Fitting a nanobody to chloroplast ribosomal protein L9

A surface that mixes oily side chains with amides and charges poses an awkward problem: a binder has to cover the hydrophobic parts without stranding polar groups away from water. The site on this target, chloroplastic 50S ribosomal protein L9 from Pentapetalae, was such a surface, with leucine, isoleucine and valine set among glutamines, glutamates and an arginine.

The target sequence, possibly a single domain of the protein: MHSSFRHMLSMFTFLQVKEEAQQLALIFETVGAFKVKRKGGKGKQIFGSVTAQDLVDIIKAQLQREVDKRVVDLPEIRETGEYIAELKLHPEVTARVKLNVSAN

The starting binder, a 117-residue nanobody: QVQLVESGGGLVQSGDSLRLSCTASGRISDFVLMGWYRQAPGKRRELVADILKNGRTMYADSVKGRFTISRDNTKDTVYLQMNSLKPEDTAVYYCNAIAKGEPASYWGKGTQVTVSS

This is the structural model for those sequences.
């Protein structure tokens, strides 16, 4: 019981302050697509996937910004192409992050 | 092809002021964000302040009311006015910028600020 209560409280702390969320949303809107490469398979297929954690790691590596993976809504990515993730950074702020997935 | 050059660091005493500046050089200079981070020895790099192209600012809690960030979009220059300096403000201060159309950060080489008691 006690550890579940603490876990629920800690989940509320992963949301960003509204001003931080608005800044991130504007940054994502203006920087264009993050490029992601995976080993290619047949046709447009890729080996592996691109997950919410992968996106969080890419954002941290390229922009030095922290985003909790739990706010990421990402379609299943099994092929090359263009994708949009939605990040619920704050109850009033949802950012759209563009991905270009290509094969090596 | 973008270089960020900081200036204005130095050694001062507690209570003094310093003004940092950072100018981006390069052909294309449409920066959505410019700002300042700092890193003390043995510590992680932390945000000090940043400012969006539209003028919105953010500050670390530890510097609110003492530091003021501003930018001149026509010169691709960001400024940090640091008032009421404390020894805990001692760090290397790094200029940071994010350009439109590129999901990457640019960083300067840093300028040392040392505040003696």
């Amino acid at each position: 019981m006690h550890s579940s209560f603490r876990h629920m409280l800690s989940m509320f702390t992963f949301l960003q302050v509204k001003e931080e969320a608005q800044q991130l949303a504007l940054i994502f809107e203006t920087v264009g697509a993050f490029k992601v490469k995976r080993k290619g398979g047949k046709g447009k297929q890729i080996f592996g996937s691109v997950t919410a954690q992968d996106l969080v790691d890419i954002i941290k590596a390229q922009l030095q910004r922290e985003v909790d993976k739990r706010v990421v809504d990402l379609p299943e990515i099994r092929e090359t192409g263009e994708y949009i993730a939605e990040l619920k950074l704050h109850p009033e702020v949802t950012a759209r992050v563009k991905l270009n997935v290509s094969a090596n | 092809q973008v270089q960020l050059v900081e200036s204005g660091g130095g050694l001062v005493q507690s209570g003094d002021s310093l003004r940092l500046s950072c100018t981006a050089s390069g052909r294309i200079s449409d920066f959505v964000l410019m700002g300042w981070y700092r890193q003390a020895p043995g510590k992680r790099r932390e945000l000090v302040a940043d400012i969006l192209k539209n003028g919105r600012t953010m500050y670390a809690d530890s510097v609110k009311g003492r530091f003021t960030i501003s930018r001149d979009n026509t010169k691709d220059t960001v400024y940090l006015q640091m008032n009421s300096l404390k020894p805990e403000d001692t760090a290397v201060y790094y200029c940071n910028a994010i350009a439109k159309g590129e999901p990457a950060s640019y960083w300067g080489k840093g300028t040392q600020v040392t505040v003696s008691s």

Every structure and binding outcome here was computed, and none was measured. Residues are numbered sequentially along each chain, without an antibody numbering scheme.

In the starting model, the binder's V32 and L33 in CDR1 rested against target T30 and I27, while CDR2 met the same helix around Q23. CDR3 ran along target T30, V31 and F34 and reached a second stretch at Q62 to Q64. In each round, a script applied one or more mutations to the best design so far, called the parent sequence.

Round 1. The mutation under evaluation was D50G, and it gave a far looser predicted binder than the parent sequence. In CDR2, D50 had formed a hydrogen bond with target Q23 and a salt bridge with target R65. With glycine there, the binder could not be placed reliably on the target. Glycine offers no polar side chain and makes the backbone more flexible, and either change could have mattered. The starting design was kept.

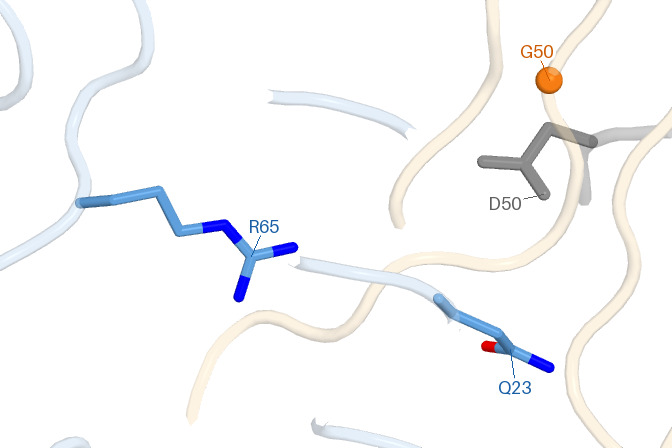
D50G beside target Q23 and R65, with the old side chain in gray, the new residue in orange and target residues in blue. Only one of the repeated predictions is pictured each time, with dashes for its possible hydrogen bonds; a bond that most other predictions lack is treated as absent in the text.

Round 2. L33I/D50N/E102P was expected to improve binding greatly. In CDR1, I33 kept leucine's contact with target I27 and added T30. N50 had no consistent partner, and in CDR3, P102 only grazed target Q62, where E102 had made a backbone hydrogen bond to V31. The whole binder shifted. Its framework R44 gained a salt bridge to target E20, L47 settled against Q23, and D61 gained a backbone hydrogen bond to E19. Meanwhile, binder L52, R56 and M58 let go of target Q23, Q22 and E20, respectively. Recruiting the framework may have outweighed the loss of D50's contacts, though no single mutation could be credited. This variant became the parent sequence.

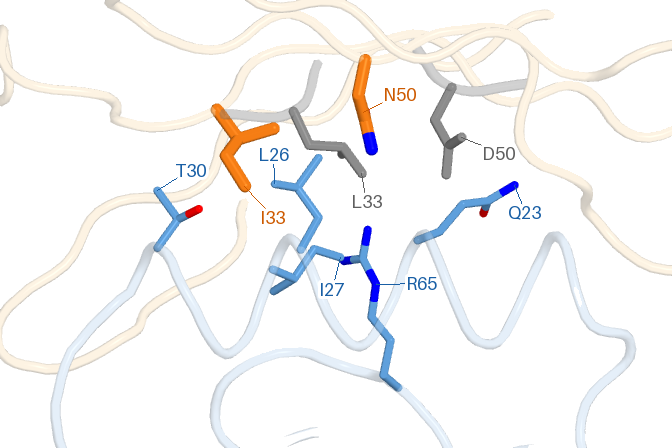
L33I and D50N with target Q23, L26, I27, T30 and R65.

Round 3. The L52F variant showed reduced predicted binding. L52 in CDR2 had leaned on target L26, whereas phenylalanine lay against Q23 and I27 with the binder in a different orientation. Both residues are hydrophobic, so the likely trouble was a ring too bulky for the existing fit. Leucine stayed.

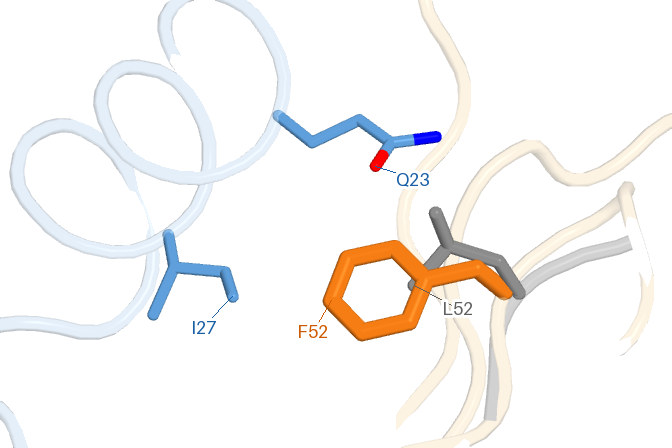
L52F near target Q23 and I27, with the old binder laid onto the new pose.

Round 4. With G101D/A104V, the binder was predicted to engage the target more readily. In CDR3, G101 had only brushed target V31, but D101 made a backbone-to-backbone hydrogen bond with it. V104, like the alanine before it, hardly reached target Q62 and L63. Binder P103 gained a backbone hydrogen bond to target Q62 and W107 packed against Q64, while S105 lost its hydrogen bond to Q64. Both new residues restrict the backbone more than the old ones, which may have steadied the loop. The pair was carried forward.

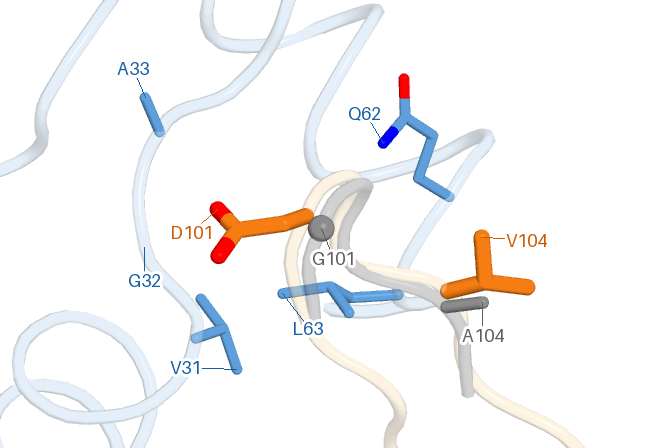
G101D and A104V with target V31, G32, A33, Q62 and L63.

Round 5. Next under evaluation was L52K/P103G, which gave a much looser modelled binder than the parent sequence. K52 still lay against target L26. P103 had nestled among target V31, A33, F34 and L63, and glycine gave up that packing, keeping only the backbone hydrogen bond to Q62. New hydrogen bonds, including those from binder Y37 and N50 to target Q23, did not compensate. Losing the proline ring was a plausible cause, although the lysine's charge may have contributed. Neither mutation was kept.

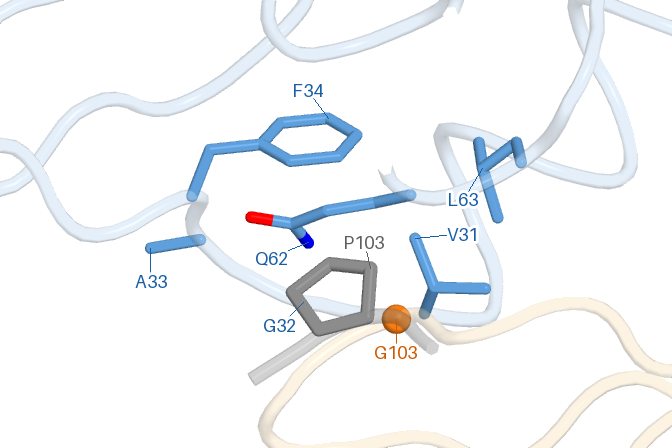
P103G among target V31, G32, A33, F34, Q62 and L63.

Round 6. K100F was expected to strengthen binding. The CDR3 lysine had packed against target V31. Phenylalanine covered V31 and G32 and made a backbone hydrogen bond with G32. Next door, binder D101 traded its backbone bond to V31 for a salt bridge with target K35, while W107 lost its packing against Q64. A flat, uncharged ring probably suited this valine and glycine surface, and removing a positive charge may have helped D101 pair with K35. F100 joined the parent sequence.

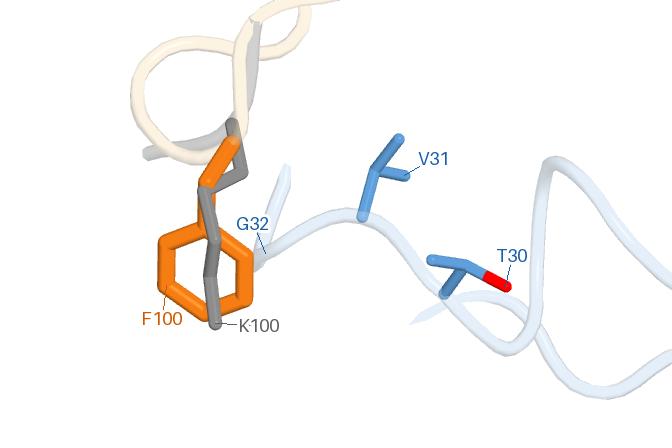
K100F beside target T30, V31 and G32.

Round 7. The I33R variant showed sharply reduced binding in the prediction. I33 had sat against target I27 and T30, and with arginine no dependable binding arrangement emerged. Leucine and isoleucine had each fitted here, suggesting that this face of the helix favored a compact hydrophobic partner over a long, charged one. The mutation was dropped.

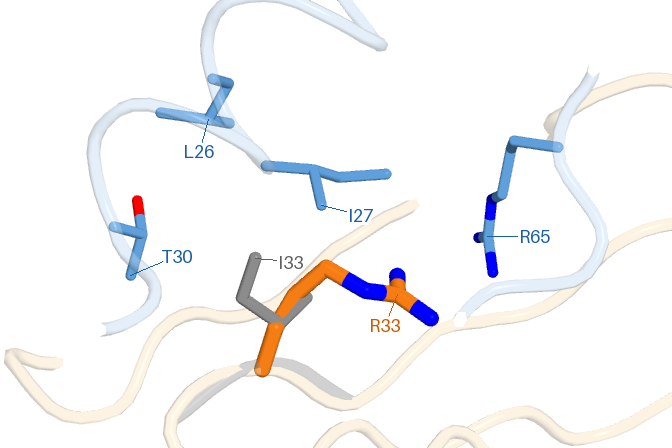
I33R laid onto the earlier design's pose, with target L26, I27, T30 and R65.

Round 8. Carrying P103G/S105T, the binder was predicted to bind far less readily. In CDR3, P103 had covered target V31, A33 and F34, while S105 had bonded to the backbone of Q62, touched L63 and hydrogen-bonded to R65. The variant's placement was too uncertain to reveal new contacts. Lost packing at one position or crowding at the other could have been responsible, and the parent sequence stood.

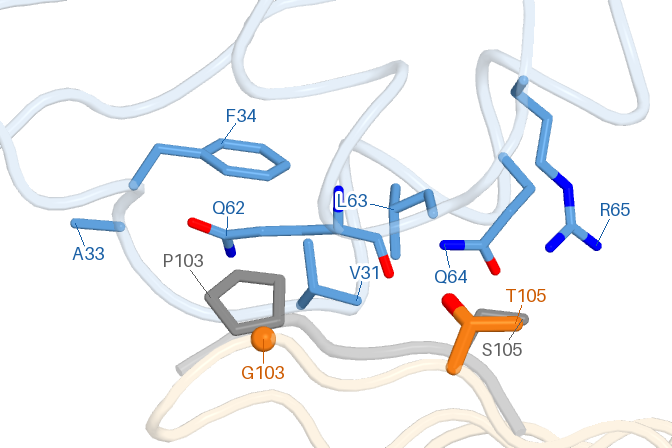
P103G and S105T laid onto the earlier design's pose, with target V31, A33, F34 and Q62 to R65.

Round 9. The mutation being tested was M58F, and the result was about as tight a predicted binder as the parent sequence. M58 in CDR2 had contacted target Q23 and L26, and phenylalanine retained only L26. Binder N50 picked up a hydrogen bond to Q23, while D61 stopped packing against target E19. These small changes appeared to cancel, and methionine was retained.

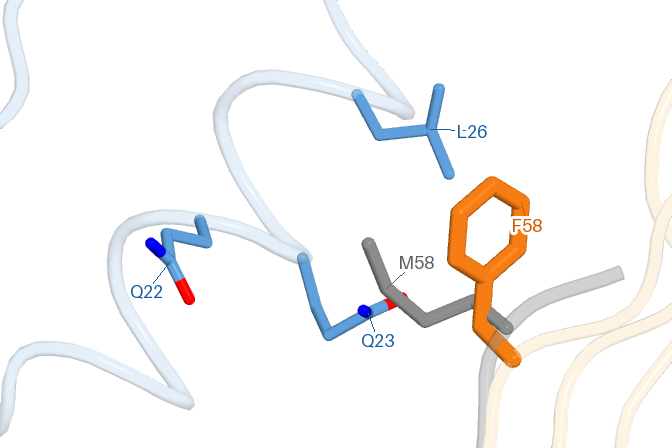
M58F beside target Q22, Q23 and L26.

Round 10. S105R was expected to weaken binding severely. The small serine had fitted against target Q62 and L63 while hydrogen-bonding to R65, but the arginine variant had no trustworthy docked position. It would have brought considerable bulk and a positive charge close to the target's own arginine, a likely source of crowding and repulsion. Serine stayed.

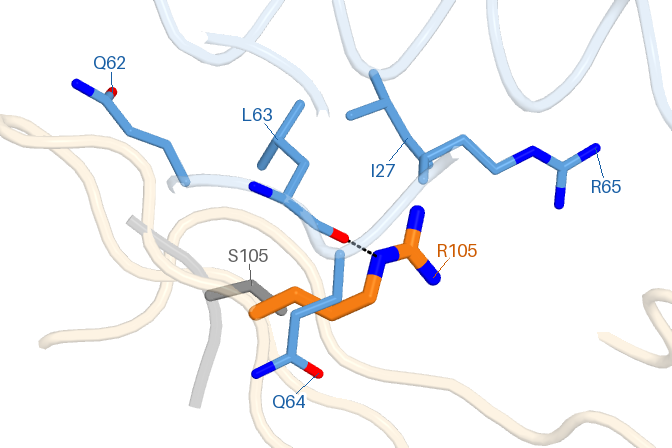
S105R with target I27 and Q62 to R65.

Round 11. The L52E variant showed greatly reduced computed binding. Leucine had packed against target L26 and T30, which glutamate merely skimmed. Farther away, binder D61 lost its packing with target E19, and W107 lost its hold on Q64 and R65. A carboxylate is costly to pull out of water, which probably made it a poor cover for this largely nonpolar patch. It was not kept.

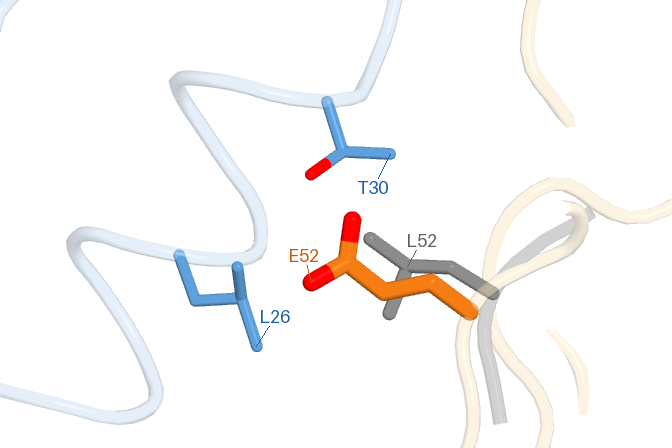
L52E beside target L26 and T30.

Round 12. With M58Y/I98Y/F100Y, the binder was modelled as binding much less readily. M58 had lain against target Q23 and L26, I98 in CDR3 against I27, and F100 against V31 and G32. With the tyrosines, no credible complex was found. Each added a hydroxyl at a packing position, and two added a ring, but the contacts could not show which was costly. The parent sequence was unchanged.

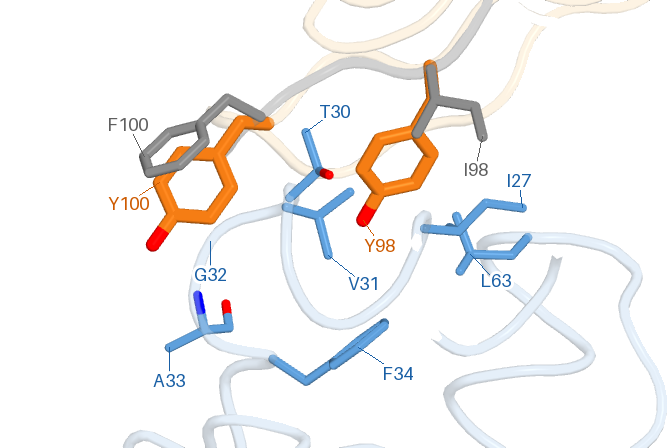
F100Y and I98Y laid onto the earlier design's pose, with target residues including I27, V31, G32 and L63.

Round 13. Evaluation turned to I98M/P102Y, which produced a far looser predicted binder than the parent sequence. I98 had pressed against target I27, while P102 had scarcely met Q62, and the variant could not be positioned with confidence. A flexible methionine may have packed less well than branched isoleucine, or removing the proline may have loosened CDR3. Both mutations were discarded.

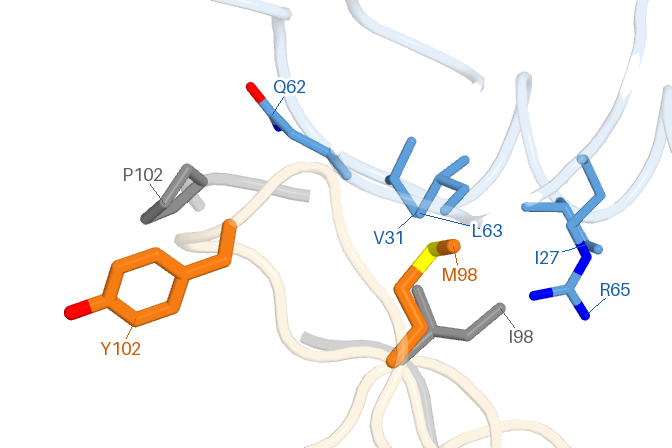
I98M and P102Y laid onto the earlier design's pose, with target I27, V31, Q62, L63 and R65.

Round 14. A99L/D101W/P103L was expected to weaken binding greatly. A99 had been in slight contact with target V31, D101 had paired with K35, and P103 had fitted against V31, A33 and F34. No reliable arrangement was found for the variant. These CDR3 mutations removed the salt bridge's acidic partner and the proline's rigidity while adding hydrophobic bulk, and any of those changes could have hurt. None was carried forward.

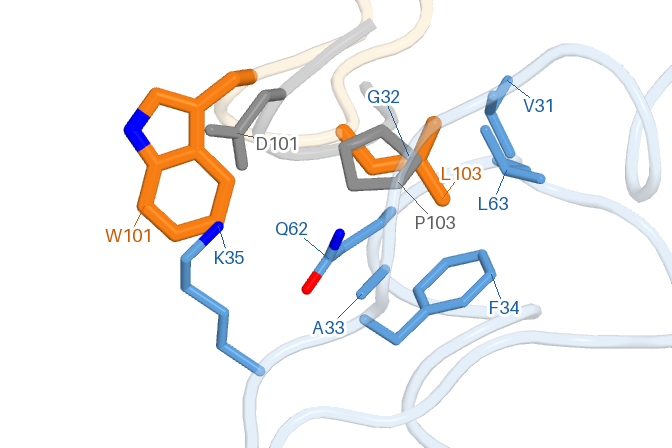
P103L and D101W laid onto the earlier design's pose, with target V31 to K35, Q62 and L63.

Round 15. The I98A variant showed much lower predicted binding. Isoleucine had reached target I27, but alanine made no lasting contact, and the binder adopted a different pose. Because this mutation came alone, it gave direct evidence that the side chain at 98 mattered, probably by filling space against the helix. Isoleucine was retained.

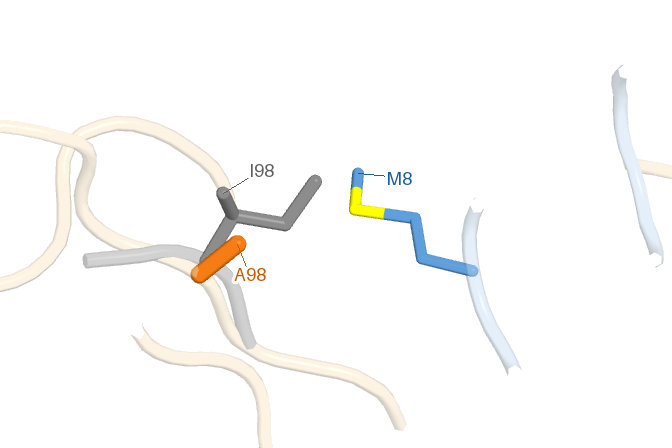
I98A with target M8, the old binder laid onto the new pose.

Round 16. Bearing S105T, the binder was predicted to bind far less readily. Threonine kept the backbone bond to target Q62 and packed against L63 and Q64, but lost serine's hydrogen bond to R65. Binder N96 and W107 also lost contacts with R65, and F100 lost its backbone bond to target G32. One extra methyl group apparently disturbed the surrounding network. This also meant that the result of round 8 could not be pinned on P103G. The parent sequence was kept.

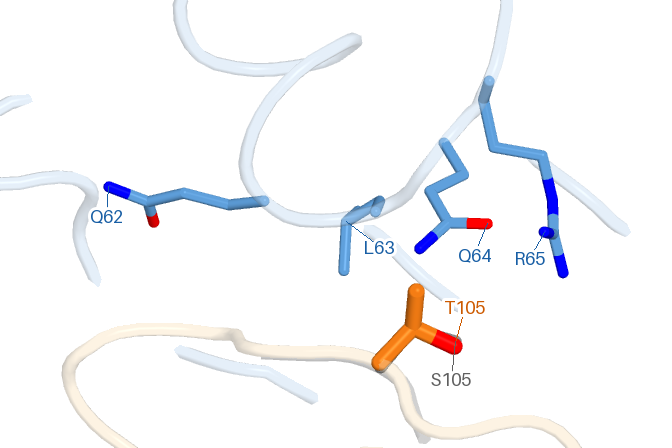
S105T beside target Q62, L63, Q64 and R65.

The best design overall came from round 6. It carried L33I/D50N/K100F/G101D/E102P/A104V and was predicted to bind far better than the start, with a confidently modelled interface.

Its sequence: QVQLVESGGGLVQSGDSLRLSCTASGRISDFVIMGWYRQAPGKRRELVANILKNGRTMYADSVKGRFTISRDNTKDTVYLQMNSLKPEDTAVYYCNAIAFDPPVSYWGKGTQVTVSS

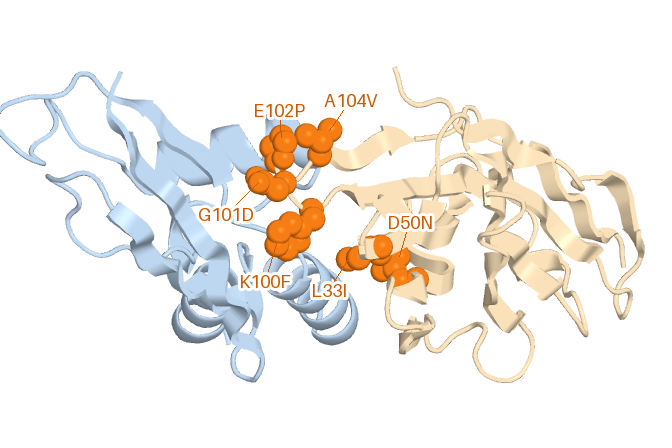
The final complex, with the target in pale blue, the binder in pale orange and side chains that differ from the start as orange spheres.

Along the target helix at L26, I27 and T30, the predictions favored medium-sized aliphatic side chains on the binder: I33, L52 and I98. Binder position 58 was more forgiving, accepting methionine or phenylalanine. The framework extended this interface, with L47 against target Q23 and positively charged R44 opposite target E20.

Across target V31 to K35, they favored a CDR3 with aromatic F100, acidic D101 and the compact ring of P103, although 101 and 103 were only ever changed alongside other positions. At target Q62 to R65, the preferred partner was a small hydrogen-bonding serine at binder position 105, supported by Y37, N96 and W107.

The predictions argued against arginine at binder position 33, an acid or a bulky ring at 52, shortening 98, and enlarging 105 even by a methyl group. Every variant that replaced P103 also fared poorly. Overall, they favored hydrophobic side chains sized to the target's nonpolar patches, with the hydrogen bonds around its R65 left intact.